Side-chain recognition between a minibinder and a HigA family antidote protein

The target is a bacterial addiction module antidote protein of the HigA family, the antitoxin half of a toxin-antitoxin pair.

Target sequence: MNNPAHAGELVSEWLDGLKEEGQAITITELAERIQVTRPLLSRIINGKAPVTADVALRLHDALGISADLLMRVQSKYSLWMESQKQRPQIQPFFVNC

Starting minibinder, 63 residues: MSLLSLKVMLKVHKKPKHNDRKYNIVRAIAEELMGKPVNEPVTEELVDEFIAFTEGKIKEAEQ

Modelled complex:
């Protein structure tokens, strides 16, 4: 099973799509517009830092991408990555939970 | 949803899926377009349906 994509990949693909539609935006320009450091944005796009709700709202404001879309993609990635770790055994309160 | 966002979503849908880790992106975009959960497996047929749906929305917006 391949792991799901980090939401940074969606950000990268969205920027590529904008460029193909004549709206090229560099990482430096985007970082300035959303008021985060360029290194932080680069780490997010490269999957080294998560897209948080705060960043998702900033990206929505700047690029028009849905913040909810970003959070759903990131959530699937984060759950998958955590599920691949050794996890404690948790007894359910209810049968067939 | 703006015409620009629809066109960008279409391009993201059309990117090659030689790596199945992008299924969460494709599923999430489909859910955004349809306004409801998409619980079926993501297959090439399902992706083709979402592409056709998005192309229809673009045509509506361009009229």
């Amino acid at each position: 099973m391949n792991n799901p994509a980090h939401a940074g990949e969606l950000v990268s693909e969205w920027l590529d799509g904008l460029k193909e539609e004549g709206q090229a935006i560099t990482i430096t320009e985007l970082a300035e517009r959303i008021q985060v450091t360029r290194p932080l944005l680069s780490r997010i796009i490269n999957g080294k830092a998560p897209v948080t709700a705060d960043v998702a709202l900033r990206l929505h404001d700047a690029l028009g991408i849905s913040a909810d879309l970003l959070m759903r993609v990131q959530s699937k990635y984060s759950l998958w990555m955590e599920s691949q770790k050794q996890r404690p055994q948790i007894q359910p309160f209810f049968v067939n939970c | 949803m703006s015409l620009l966002s629809l066109k960008v979503m279409l391009k993201v849908h059309k990117k090659p899926k030689h790596n199945d880790r992008k299924y969460n992106i494709v599923r999430a975009i489909a859910e955004e377009l349809m306004g409801k959960p998409v619980n079926e497996p993501v297959t090439e047929e399902l992706v083709d349906e979402f592409i056709a749906f998005t192309e229809g929305k673009i045509k509506e917006a361009e009229q």

The site on the target includes a helical stretch where acidic E9, E13, D16, E20 and E21 lie among L10, W14, G17 and L18. Loop residues P4, A5, G64 and S66 and a further helical stretch bearing D68, L69 and R72 extend it. The starting binder lays its first helix along target residues E13 to E21, while its second helix reaches from target P4 across to R72.

Every structure and binding outcome described here comes from computational prediction rather than measurement. Each design makes one edit to the current lead, the best binder so far, which at first is the starting sequence.

Design 1. For the V8Y variant, predicted binding affinity declines sharply. V8, in the binder's first helix, rests against target W14, G17 and L18. Glycine has no side chain, so G17 probably leaves a shallow hollow that holds valine but cannot take a tyrosine ring. The variant yields no reliable bound arrangement, so there are no new contacts to check this against. The starting sequence remains the current lead.

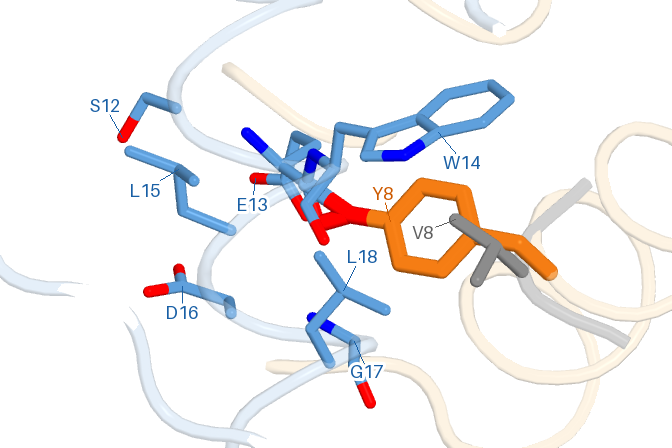
The V8Y edit, with the old side chain in gray, the new one in orange and target residues, including W14, G17 and L18, in blue. Throughout, dashed lines are the polar contacts of just the one model drawn; some don't hold up in repeat predictions, and the text doesn't count them.

Design 2. If S5N is introduced, the computed verdict for binding is essentially no change. S5, in the binder's first helix, lies against target W14. Asparagine keeps that contact and adds a hydrogen bond to the backbone of target G64. The new bond may do little more than replace bonds to water, and the edit is not kept.

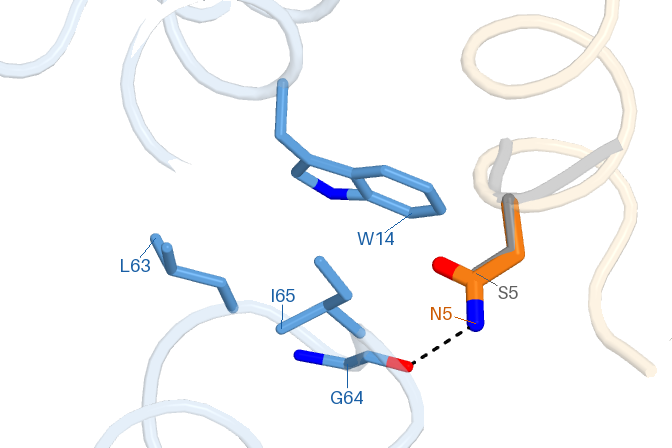
The S5N edit with target W14, L63, G64 and I65.

Design 3. With the current lead as the baseline, K11F greatly raises predicted affinity for the target. The lysine, in the first helix, touches target G17 and forms salt bridges with E20 and E21. Phenylalanine gives up the bridges and lies over target D16, G17 and E20. A broad, flat group probably covers the helix surface at the glycine better than a slender lysine, whose exposed salt bridges may be worth little. K11F is carried forward.

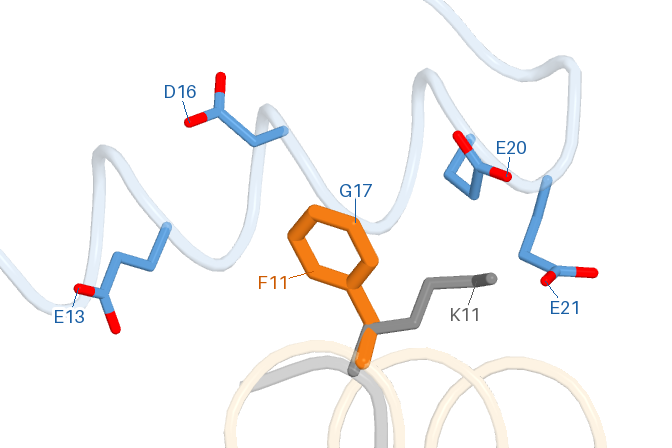
The K11F edit with target D16, G17, E20 and E21.

Design 4. For the V8L variant, modelled affinity declines. Leucine meets the same target residues as valine: W14, G17 and L18. Elsewhere, binder K7 loses target E21, binder V12 gains target L10, and binder N24 reaches target K76 and the backbone of V73. These shifts suggest that the longer side chain makes the binder sit differently, at a cost the added contacts do not repay. Valine stays.

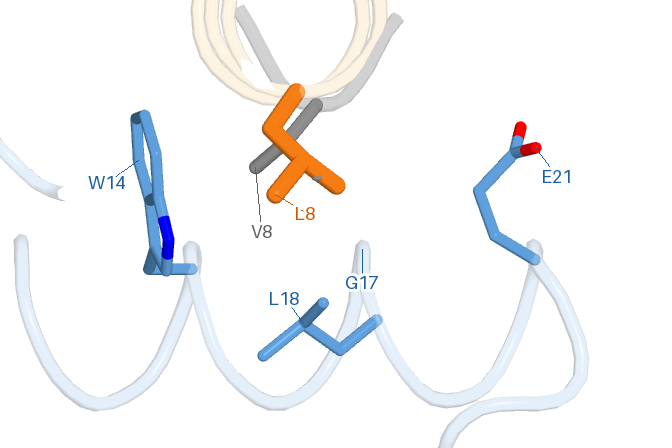
The V8L edit with target W14, G17, L18 and E21.

Design 5. If V12I is introduced, the predicted verdict for binding is improvement. Valine at this first-helix position contacts target E13, whereas isoleucine reaches both E13 and W14. The extra carbon plausibly fills space beside the tryptophan ring while preserving valine's branched shape. V12I joins K11F in the current lead.

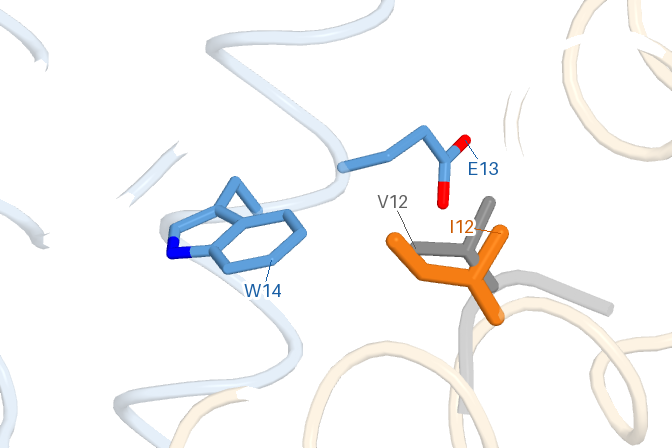
The V12I edit with target E13 and W14.

Design 6. Relative to the current lead, E31G lowers computed affinity. E31, in the binder's second helix, pairs with target R72 in the starting complex and with K76 in the current lead. Glycine makes no lasting contact. Binder R21 also leaves target P4, and the backbone hydrogen bond from binder A28 to target R72 disappears. The cost could reflect the lost salt bridge, glycine's tendency to loosen a helix, or both. The edit is dropped.

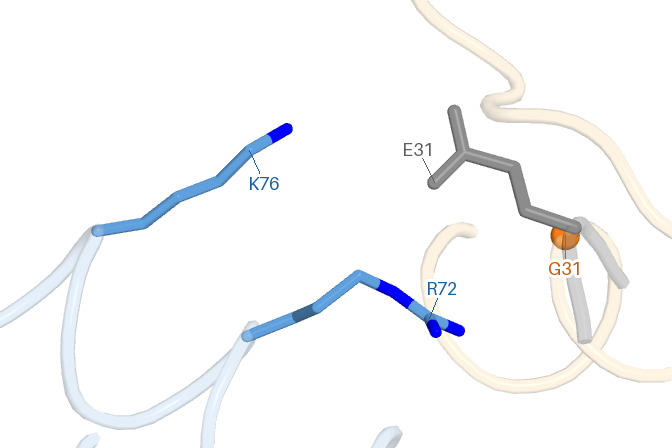
The E31G edit with target R72 and K76.

Design 7. For the K22V variant, predicted affinity holds steady. K22, in the loop after the binder's first helix, forms salt bridges with target E9 and E13. Valine only grazes E9, while binder N24 gains a hydrogen bond to the backbone of target A5. Either the bridges contribute little or the new bond offsets their loss. The current lead keeps its lysine.

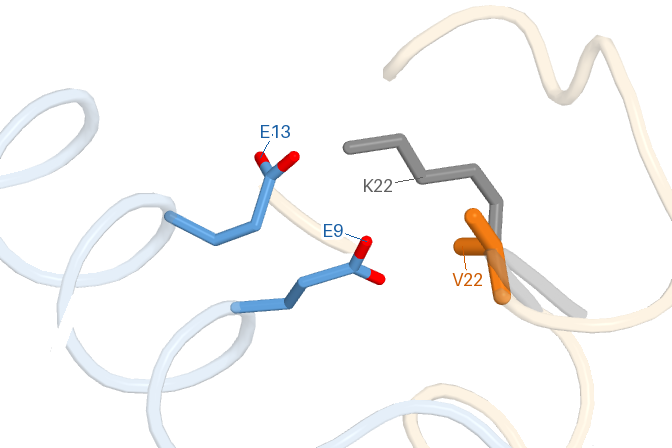
The K22V edit with target E9 and E13.

Design 8. If G56E is introduced, binding is expected to stay about the same. The position lies in the binder's third helix, where neither residue has a stable contact with the target. The backbone hydrogen bond from binder A28 to target R72 is lost here too, suggesting that its loss alone does not explain the E31G result. G56E is not retained.

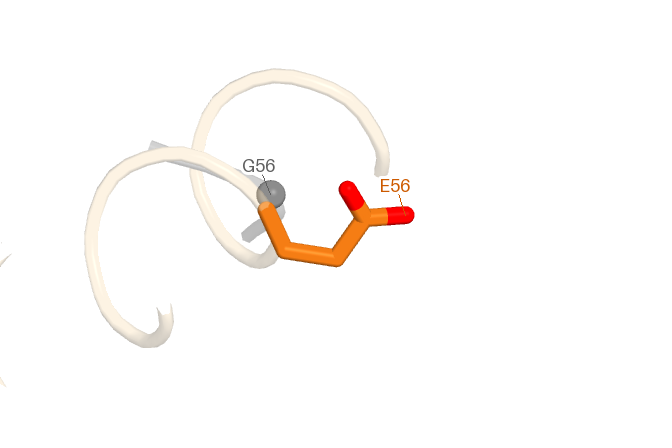
The G56E edit, with no target residue near enough to be drawn.

Design 9. With the current lead as the baseline, S5M leaves modelled affinity about level. Methionine preserves serine's contact with target W14 and extends to G64. Like asparagine, it reaches this target loop without evident benefit, so binder position 5 seems to have spare room and little preference between polar and nonpolar groups. Serine remains.

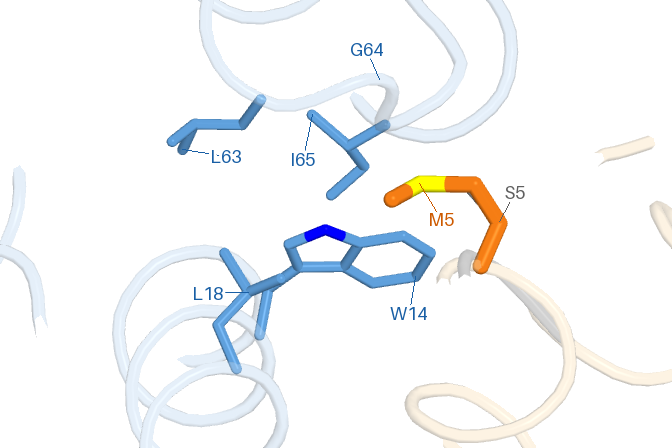
The S5M edit with target W14, L18, L63, G64 and I65.

Design 10. For the F11R variant, computed affinity holds steady. Phenylalanine covers target D16, G17 and E20. Arginine instead lies along E20 and E21, with a hydrogen bond to the E20 backbone and a salt bridge to E21. An aromatic ring is apparently not essential. Since lysine fares much worse than phenylalanine, charge alone is unlikely to explain the tie, and arginine's flat end group or its backbone bond may supply what lysine lacks. The current lead keeps F11.

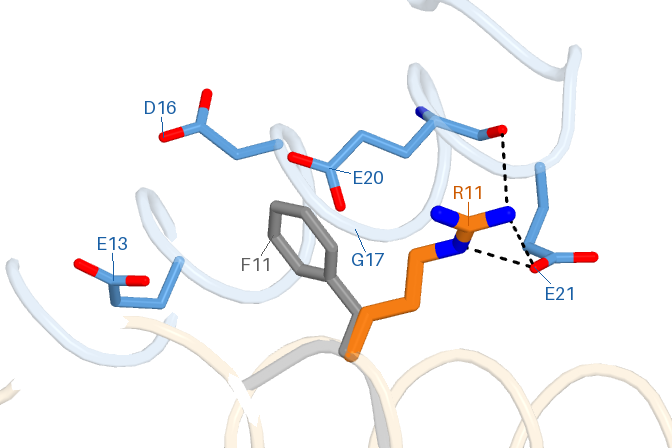
The F11R edit with target D16, G17, E20 and E21.

Design 11. If P16L is introduced, the modelled verdict for binding is improvement. The proline, at the end of the binder's first helix, has no persistent target contact, while leucine leans on target E13. Binder N24 gains packing and a backbone hydrogen bond with target A5, and binder R21 withdraws from target N3, P4 and A5. The benefit may come from the new contacts or from a more regular helix end, since leucine restores a backbone hydrogen bond donor. P16L is carried forward.

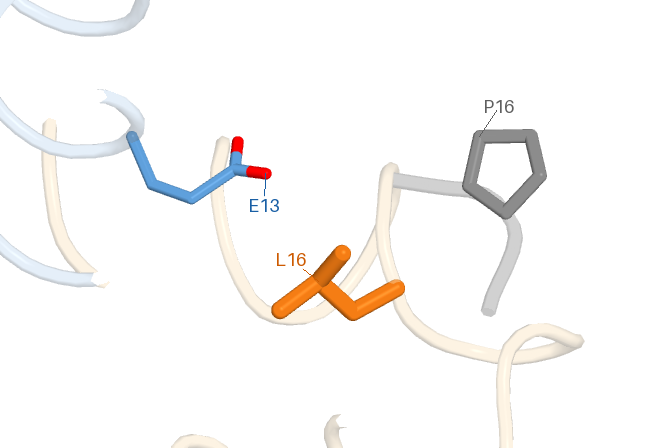
The P16L edit with target E13, the old binder laid onto the new pose.

Design 12. Against the current lead, V8F greatly lowers predicted affinity. Phenylalanine still touches valine's partners, target W14, G17 and L18, but binder L4 loses target L18 and E21, and binder K7 also loses E21. The ring probably props the beginning of the first helix away from the target. Tyrosine and leucine fit the same picture of limited space, and valine again stays.

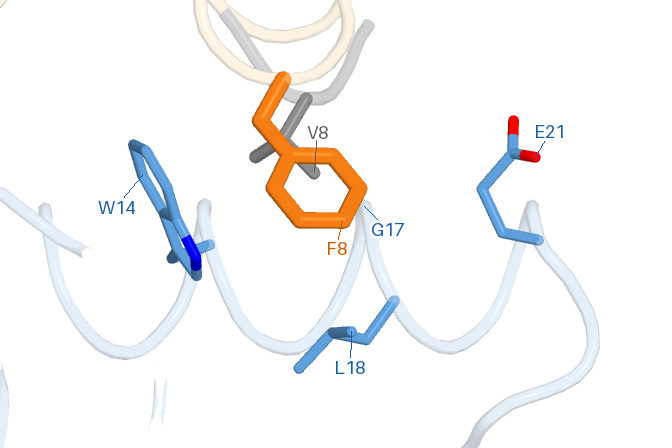
The V8F edit with target W14, G17, L18 and E21.

Design 13. For the I12F variant, computed affinity falls steeply. Isoleucine sits against target E13 and W14. Phenylalanine keeps E13 but trades W14 for L10, and binder L16 loses its contact with target E13. There appears to be room for the small step from valine to isoleucine, but not for a rigid ring. The edit is discarded.

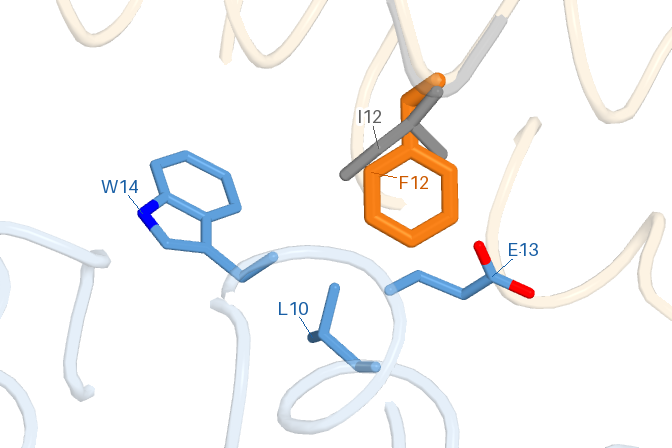
The I12F edit with target L10, E13 and W14.

Design 14. If K7E is introduced, the predicted verdict for binding is no appreciable change. Lysine at this first-helix position rests against target E21. Glutamate does the same, although it brings two negative charges close together. Water may screen the repulsion, leaving the position fairly indifferent to charge. The current lead is unchanged.

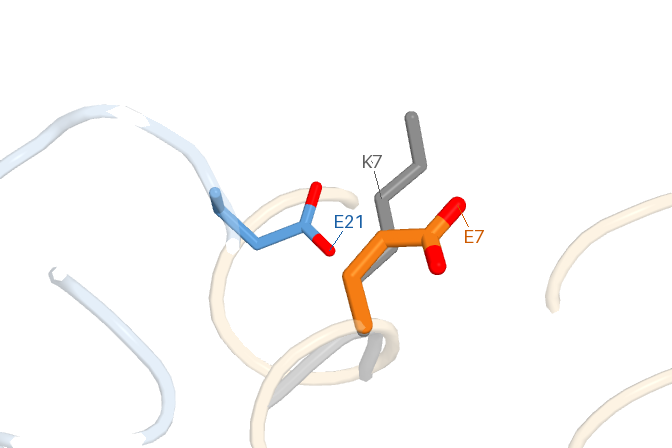
The K7E edit with target E21.

Design 15. Compared with the current lead, E32H keeps modelled affinity at baseline. E32, in the binder's second helix, forms a hydrogen bond with target S66 and a salt bridge with R72, but also sits near negatively charged D68. Histidine merely brushes target S66 and L69. Lost attraction and relieved repulsion may roughly cancel, and the edit is not adopted.

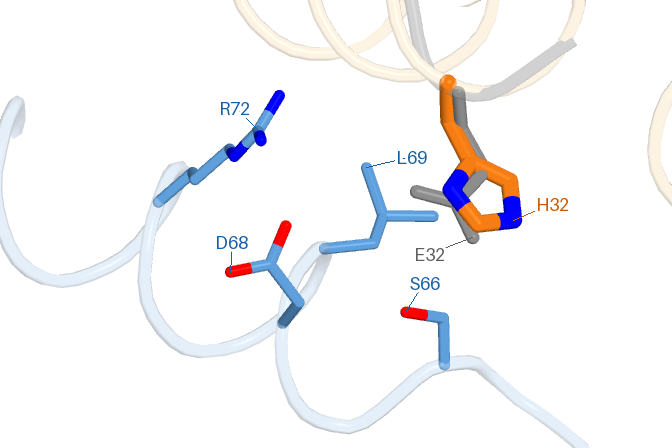
The E32H edit with target S66, D68, L69 and R72.

Design 16. For the E32S variant, predicted affinity holds steady. Serine gives up glutamate's bonds to target S66 and R72, avoids the like charge of D68, and retains only a glancing contact with R72. Together with the histidine result, this suggests that the glutamate's polar network adds little overall. The current lead stands.

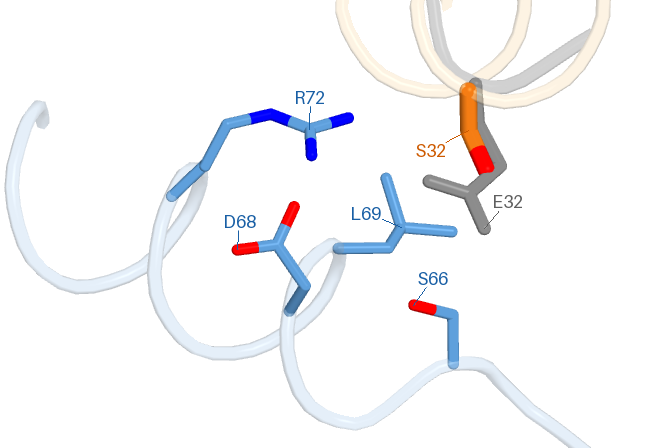
The E32S edit with target S66, D68, L69 and R72.

The best binder overall is design 11, which combines K11F, V12I and P16L. It is predicted to bind far better than the starting sequence, and its interface is modelled with confidence.

Final sequence: MSLLSLKVMLFIHKKLKHNDRKYNIVRAIAEELMGKPVNEPVTEELVDEFIAFTEGKIKEAEQ

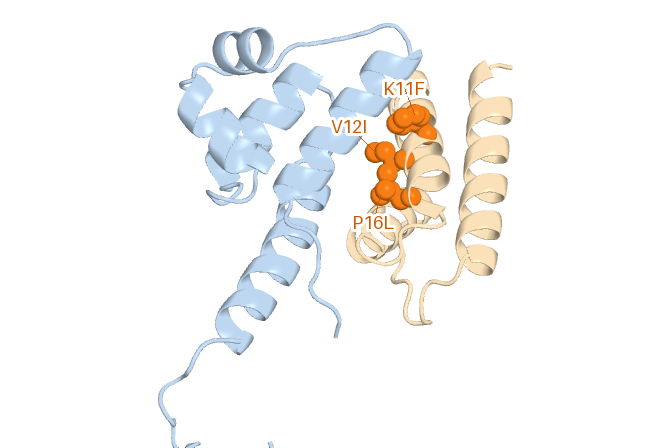
The whole final complex, with the target in pale blue, the binder in pale orange and the side chains changed by K11F, V12I and P16L as orange spheres.

The predictions favor a binder whose first helix fits closely against target E13, W14, G17 and L18. Binder position 8 does best with compact valine, the smallest residue tried there, and position 12 with isoleucine, which reaches target W14. Binder position 11 favors a large side chain with a flat end, phenylalanine or arginine, over lysine. At binder position 16, leucine is preferred to proline. In the second helix, binder I25 and I29 provide nonpolar contacts with target L10 and L69 respectively, though no edit tests their importance.

The predictions argue against leucine and especially aromatic rings at binder position 8, phenylalanine at 12, and glycine in place of glutamate at 31. Binder positions 5, 7, 22, 32 and 56 tolerate the edits tried without gaining from them. Although the site is rich in acidic residues, predicted affinity appears to depend more on the size and shape of side chains along the first helix than on pairing every charge.